The target is L-dopachrome isomerase from Panagrolaimus.

Target sequence: MPIVKLYTNHKVTANFGKDFSAFLSTTLNKPSSGLFVIVKDQEALTLGGESDDRIVVLELKAVGILNNTSNIGYARAITEYLTQCIDVKPERCIIDFVLLDPAFIGRQGTTVEELLKIEK

Starting nanobody sequence: QVQLVESGGGLVQAGGSLRLSCAASGFTHGIASMAWFRRAPGKEREFVAAILFSVNFAYYTDSVKGRFTISRDHAKNTVSLQMNSLRPEDTAVYYCAAREYNSRSKTYSDYWGQGTRVTVSA

The predicted pose of the binder on its target:
């Protein structure tokens, strides 16, 4: 169950979050119903002390799909998408991958760990 | 040398269809994505559709969703744009673009075709 938060100093369109969710569903091979996407645009961001060019910081938190091999593929696909959609330079697009413990994620009044037992 | 050659433009009545093609050749490194942009007279160039090669994911600007379909022919190294239910506001010069990724230098390079004209009459 991915939890994704995007920060940018640029203003995005009203549909960006929905469109980005569709892209992430394909890229992560996860149903969109299990994706949480938070978009924080027009944020006060700096990189190297500068804020004049576009910046993207993405937190991508997920159970079970993150490792160095997979993350290389995710980083390439996500960076390609964001350079097209936000016109951010690749070196100004940073992705923070966070592997989550399903026992520490609450959903539907219980933990993701308990929900995974039911799906077996 | 890198070349992007568009074809398939022309004159069509509103409600009609056209299929644009873009043949890509001469790339030294992998193509990361291909896209279509358009420029109407007196306006800035705008994004229309793209396909990301790594995940085979297509996406579109809002005004063309449900009417246009971008697709890739791996065998011919060609990208097509099927344009259905055309409207007069779709009138523009359509440009094919490609983004090459050099995995050694970790850099992207962008290439553009010369464009193909699409005119949609009322």
């Amino acid at each position: 169950m991915p939890i994704v938060k995007l920060y940018t100093n640029h203003k995005v369109t009203a549909n960006f979050g929905k469109d980005f969710s569709a892209f992430l569903s394909t890229t992560l091979n996860k149903p969109s119903s299990g994706l949480f996407v938070i978009v924080k645009d027009q944020e006060a961001l700096t990189l190297g002390g500068e804020s004049d060019d576009r910046i993207v910081v993405l937190e991508l938190k997920a159970v079970g799909i993150l490792n160095n091999t997979s993350n290389i593929g995710y980083a390439r696909a996500i960076t390609e998408y964001l350079t097209q959609c936000i016109d951010v330079k690749p070196e100004r697009c940073i992705i923070d991958f966070v592997l989550l413990d399903p026992a520490f994620i609450g959903r539907q009044g219980t933990t993701v760990e308990e929900l995974l037992k039911i799906e077996k | 040398q890198v070349q992007l050659v568009e074809s398939g433009g022309g004159l069509v009545q509103a409600g009609g269809s056209l299929r644009l093609s873009c043949a890509a050749s001469g790339f030294t490194h992998g193509i990361a994505s291909m896209a279509w942009f358009r420029r109407a007279p007196g306006k800035e160039r705008e994004f229309v559709a793209a396909i990301l090669f790594s995940v085979n994911f297509a996406y579109y600007t809002d005004s063309v969703k449900g009417r246009f379909t971008i697709s890739r022919d791996h065998a011919k190294n060609t990208v097509s744009l099927q344009m259905n239910s055309l409207r007069p506001e779709d009138t523009a010069v359509y440009y094919c673009a490609a983004r090459e990724y050099n995995s050694r230098s970790k850099t992207y390079s962008d290439y553009w075709g010369q464009g193909t004209r699409v005119t949609v009459s009322a």

All structures and binding effects described here come from computation, not experiment.

## Arg99 to Tyr

Should the binder's Arg99 be changed to Tyr, recognition of the target is predicted to deteriorate. This CDR3 arginine hydrogen-bonds to Thr83 on a target helix. A rigid ring may be unable to reproduce that reach, although the variant's pose is too uncertain to tell. The starting design remains the incumbent.

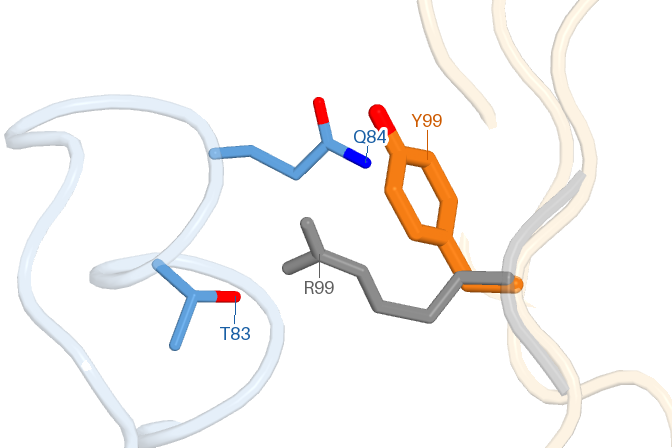
Arg99 to Tyr, overlaid on the starting pose near target Thr83 and Gln84, with the old side chain gray, the new one orange and target residues blue. These views use one predicted model apiece and draw its polar contacts as dashes; the text counts only contacts that most of the models share.

## Ala32 to Thr, Tyr108 to Trp

Relative to the incumbent, Ala32 to Thr with Tyr108 to Trp probably binds far better. In CDR1, alanine only rests against target Glu80, whereas threonine hydrogen-bonds to it. In CDR3, the broader tryptophan ring keeps tyrosine's contacts with target Glu80 and Pro90 and also reaches Arg76. Binder Ser33 and Arg99 gain contacts with Glu80, and framework Phe47 meets target Gln84. Either replacement could drive the gain, and both are carried forward.

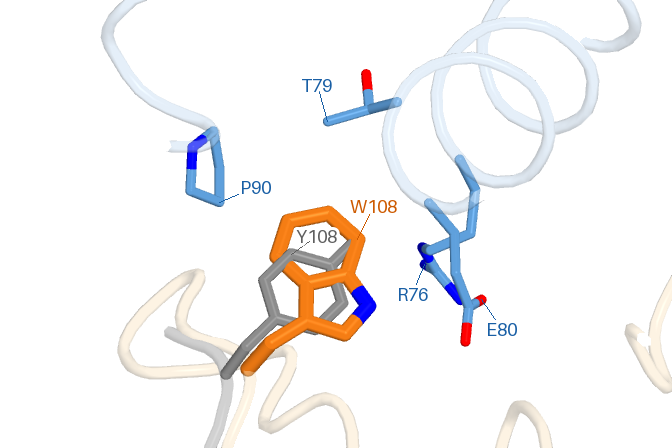
Tyr108 to Trp beside target Arg76, Thr79, Glu80 and Pro90.

## Thr32 to Ser, Tyr59 to Phe

The variant combining Thr32 to Ser and Tyr59 to Phe is expected to bind more avidly than the incumbent. Serine preserves the hydrogen bond to target Glu80, and CDR2's phenylalanine, like tyrosine, lies against target Tyr81, Gln84 and Cys85. Binder Trp108 gains a hydrogen bond to Glu80, while Ser33 and Arg99 lose their contacts with it. These shifts do not clearly explain the improvement. This variant becomes the incumbent.

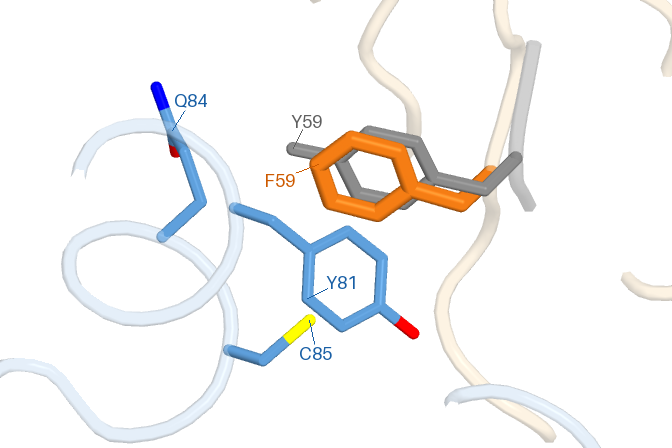
Tyr59 to Phe beside target Tyr81, Gln84 and Cys85.

## Phe59 to Val

With Phe59 to Val, the modelled binder appears to hold the target less tightly. Valine still touches target Tyr81 but loses Gln84 and Cys85, suggesting that it is too small to cover this patch. Binder Ser33 also takes Trp108's place in hydrogen-bonding to target Glu80. Phe59 stays.

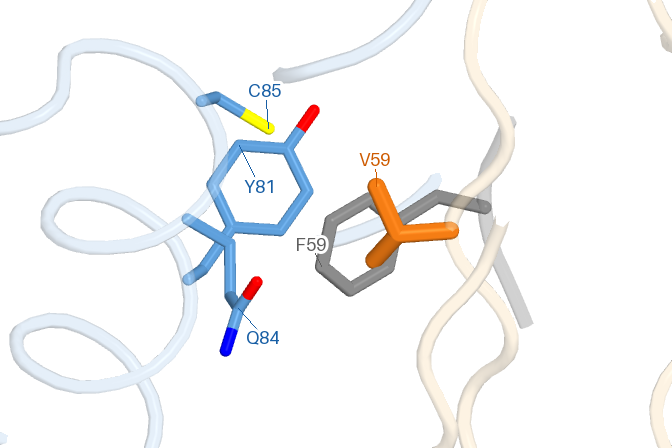
Phe59 to Val beside target Tyr81, Gln84 and Cys85.

## Phe57 to Pro

Changing Phe57 to Pro is predicted to weaken recognition sharply. The CDR2 ring lies across Ala22, Phe23 and Thr26 on another target helix, and the variant cannot be placed reliably. Proline offers much less nonpolar surface and may also distort the loop. Phe57 is kept.

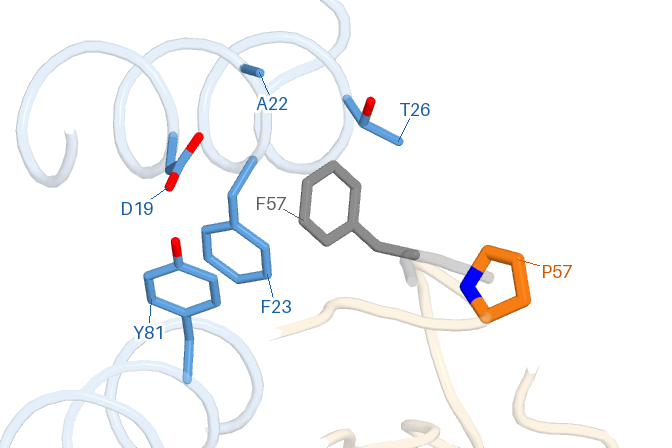
Phe57 to Pro near target Asp19, Ala22, Phe23, Thr26 and Tyr81.

## Val55 to Phe, Phe57 to Leu

Compared with the incumbent, Val55 to Phe with Phe57 to Leu probably binds far worse. Val55, also in CDR2, normally sits against target Thr27. A ring there may crowd the helix, and leucine may cover Phe57's patch poorly, but there is no dependable pose to test either idea. Neither replacement is kept.

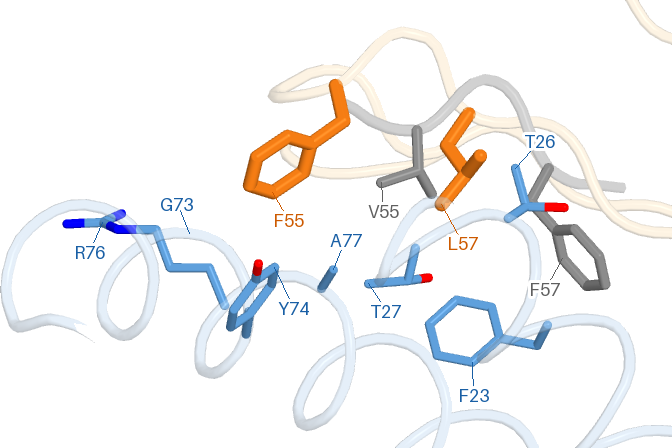
Val55 to Phe and Phe57 to Leu near target Phe23, Thr26, Thr27 and Ala77.

## Trp108 to Tyr

The Trp108 to Tyr variant is expected to bind less avidly than the incumbent. Tryptophan contacts target Thr79, Glu80 and Pro90 and hydrogen-bonds to Glu80, while tyrosine retains only Pro90. This single reversal shows that tryptophan contributes in its own right, plausibly by spanning the helix and the Pro90 loop. Trp108 stays.

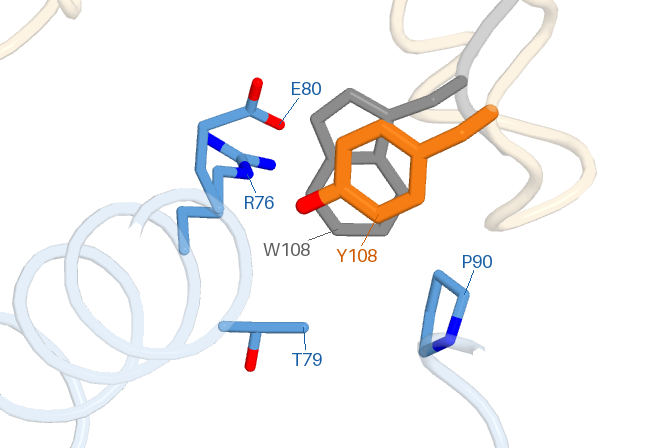
Trp108 to Tyr beside target Arg76, Thr79, Glu80 and Pro90.

## Asp110 to Tyr

With Asp110 to Tyr, predicted binding is tighter. The CDR3 aspartate makes no consistent target contact, and tyrosine merely grazes target Pro90. The benefit may be indirect, since binder Arg99 now rests against target Glu80 and hydrogen-bonds to its backbone. Removing a negative charge perhaps frees the arginine to do so. Tyr110 joins the incumbent.

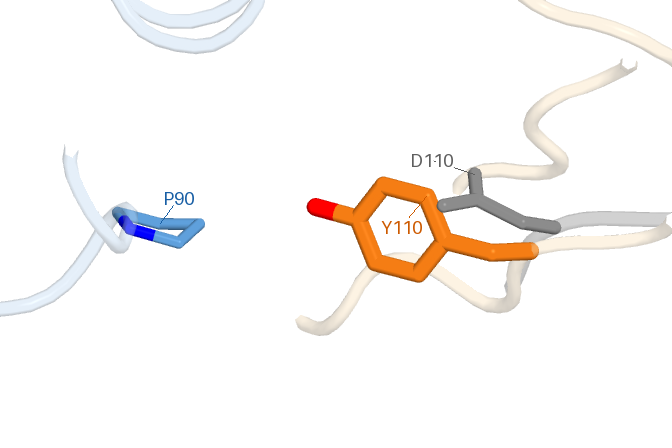
Asp110 to Tyr near target Pro90.

## Ser32 to Gly, Arg99 to Ser

Should Ser32 to Gly and Arg99 to Ser be made together, recognition is predicted to decline. Glycine lacks the hydroxyl that bonds to target Glu80. Binder Ser99 and Ser33 both hydrogen-bond to that glutamate, but apparently cannot make up for the combined losses, which include arginine's packing and its bond to target Thr83. The incumbent stands.

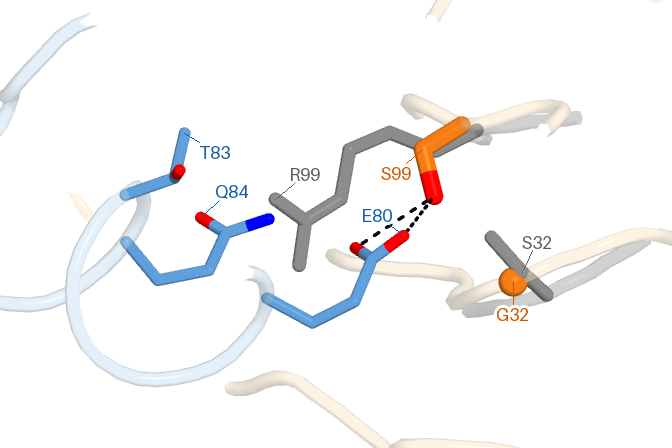
Ser32 to Gly and Arg99 to Ser near target Glu80, Thr83 and Gln84.

## Phe57 to Asp

Relative to the incumbent, Phe57 to Asp probably binds much worse. No trustworthy pose emerges. A short, charged side chain is likely a poor substitute for a ring against target Ala22, Phe23 and Thr26, and nearby Asp19 might repel it. Phe57 stays.

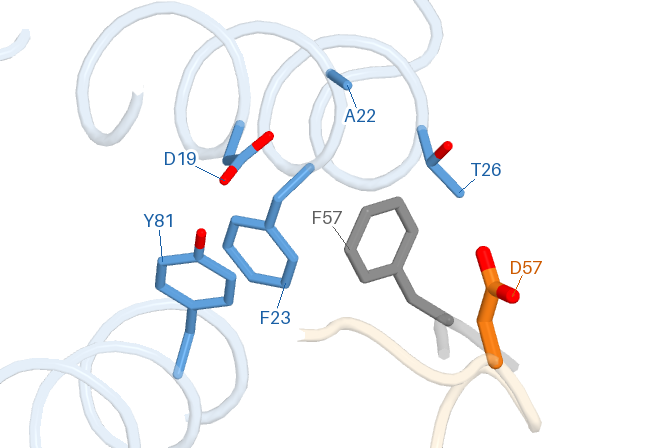
Phe57 to Asp near target Asp19, Ala22, Phe23, Thr26 and Tyr81.

## Arg99 to Lys, Tyr110 to Asn

The variant with Arg99 to Lys and Tyr110 to Asn is expected to bind less avidly. Lysine loses the hydrogen bonds to target Glu80 and Thr83 and only brushes Thr83 and Gln84, while asparagine gives up the faint touch on Pro90. Positive charge alone seems insufficient at binder position 99, though either replacement may be responsible. Both are dropped.

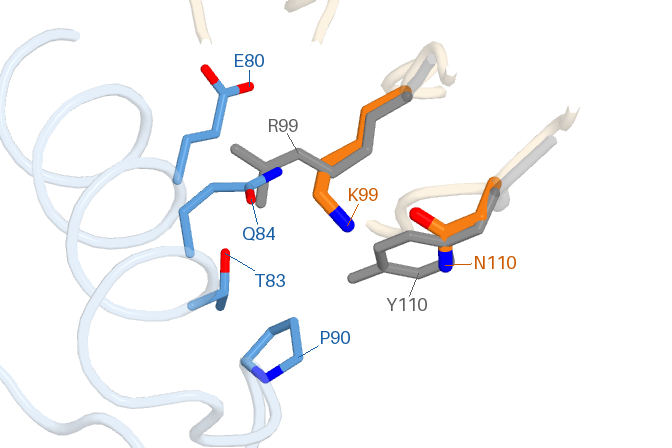
Arg99 to Lys and Tyr110 to Asn near target Glu80, Thr83, Gln84 and Pro90.

## Tyr101 to Phe, Trp108 to Tyr

With Tyr101 to Phe and Trp108 to Tyr, the modelled binder appears to attach far less tightly. Either ring at CDR3 position 101 leans on target Arg76. Tyr108 loses target Thr79 but here keeps Pro90 and Glu80, hydrogen bond included. The drop exceeds that seen earlier for Trp108 to Tyr alone, hinting that Tyr101's hydroxyl matters, but the contacts do not explain its size. The incumbent is unchanged.

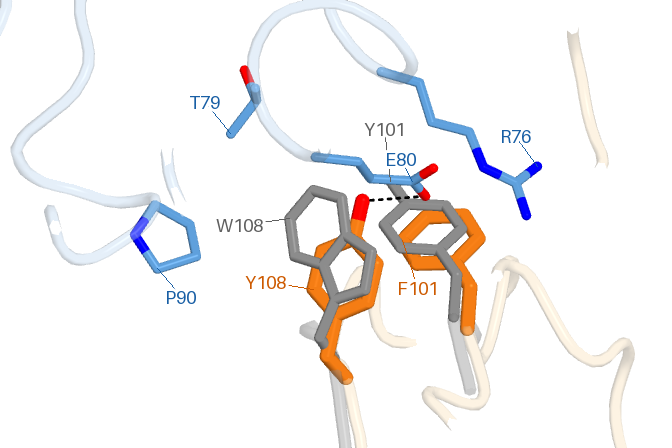
Tyr101 to Phe and Trp108 to Tyr beside target Arg76, Thr79, Glu80 and Pro90.

## Leu52 to Thr, Tyr101 to Thr

If Leu52 to Thr and Tyr101 to Thr are combined, predicted recognition deteriorates severely. CDR2's Leu52 bridges two target helices through Phe23, Glu80 and Tyr81, and Tyr101 covers target Arg76. Small, polar threonines may underfill both sites, but the pose is unresolved and their effects cannot be separated. Neither is kept.

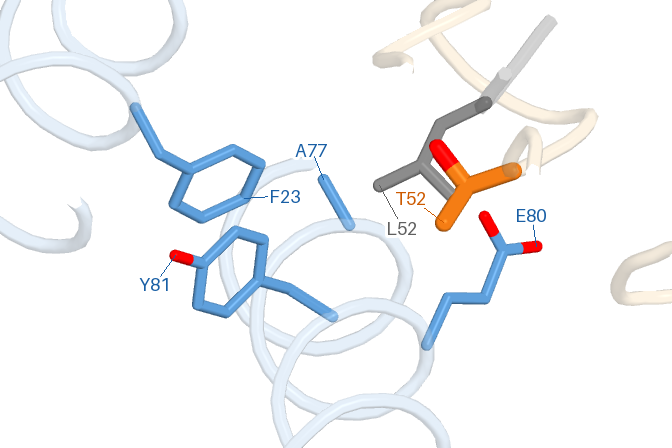
Leu52 to Thr near target Phe23, Ala77, Glu80 and Tyr81.

## Tyr101 to Arg, Tyr110 to Val

Against the incumbent, Tyr101 to Arg with Tyr110 to Val probably binds far worse. Arg101 still contacts target Arg76, but the neighboring positive charges likely repel. Val110 has no lasting contact, and target Glu80 loses both its packing against Arg99 and its hydrogen bond from Trp108. The incumbent stands.

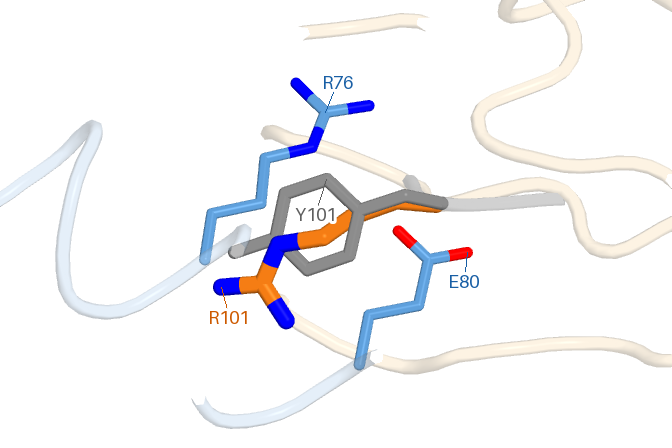
Tyr101 to Arg near target Arg76 and Glu80.

## Val55 to Thr, Phe59 to Val

The variant pairing Val55 to Thr with Phe59 to Val is expected to bind much less avidly. Polar threonine loses valine's contacts with target Thr27 and Ala77, and Val59 misses Gln84. Binder Phe57 also leaves target Thr26, and Arg99 loses its hydrogen bonds. New contacts from binder Ser33 and Asp62 seem unable to offset this broad loosening. Neither replacement is kept.

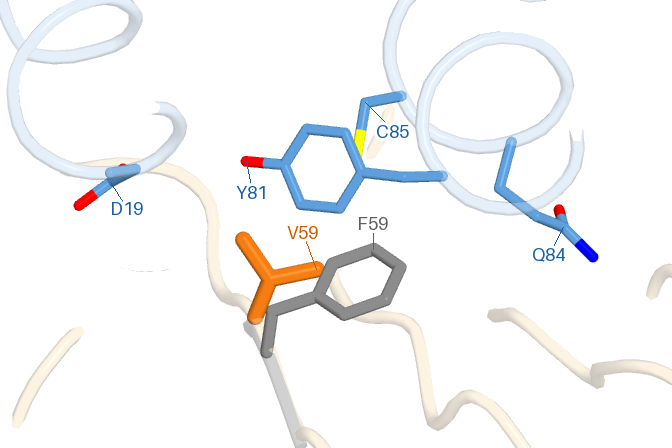
Phe59 to Val near target Asp19, Tyr81, Gln84 and Cys85.

## What the target favors

The best design carries Ala32 to Ser, Tyr59 to Phe, Tyr108 to Trp and Asp110 to Tyr. It is predicted to bind far better than the start, with a confidently modelled interface.

Final sequence: QVQLVESGGGLVQAGGSLRLSCAASGFTHGISSMAWFRRAPGKEREFVAAILFSVNFAFYTDSVKGRFTISRDHAKNTVSLQMNSLRPEDTAVYYCAAREYNSRSKTWSYYWGQGTRVTVSA

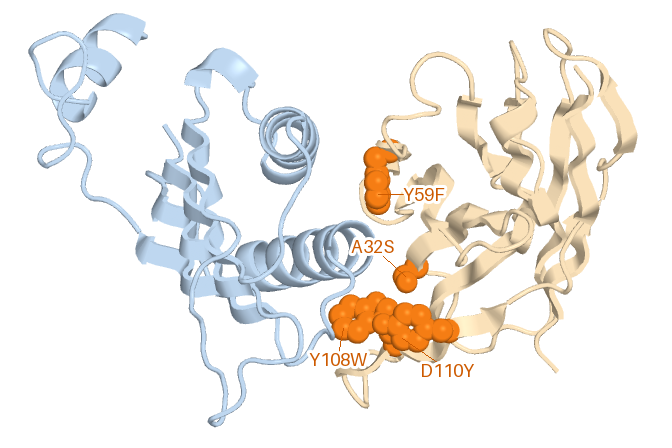
The final complex, with the target pale blue, the binder pale orange and side chains that differ from the start as orange spheres.

The predictions favor a nonpolar CDR2 face across the target helices bearing Phe23 and Tyr81, with aliphatic Leu52 and Val55 beside aromatic Phe57 and Phe59. Around target Glu80 they favor hydrogen-bond donors: a small hydroxyl at binder position 32, a broad tryptophan at 108, and an arginine at 99 that also reaches target Thr83. Tyrosine is preferred at 101, against target Arg76, and at 110, where its help seems indirect.

They disfavor shrinking binder positions 59 or 108 and replacing Arg99. The largest predicted losses come with removing the Phe57 ring, or with paired replacements that put polar threonine at 52 or 55 or alter Tyr101, including one that sets a positive charge beside target Arg76.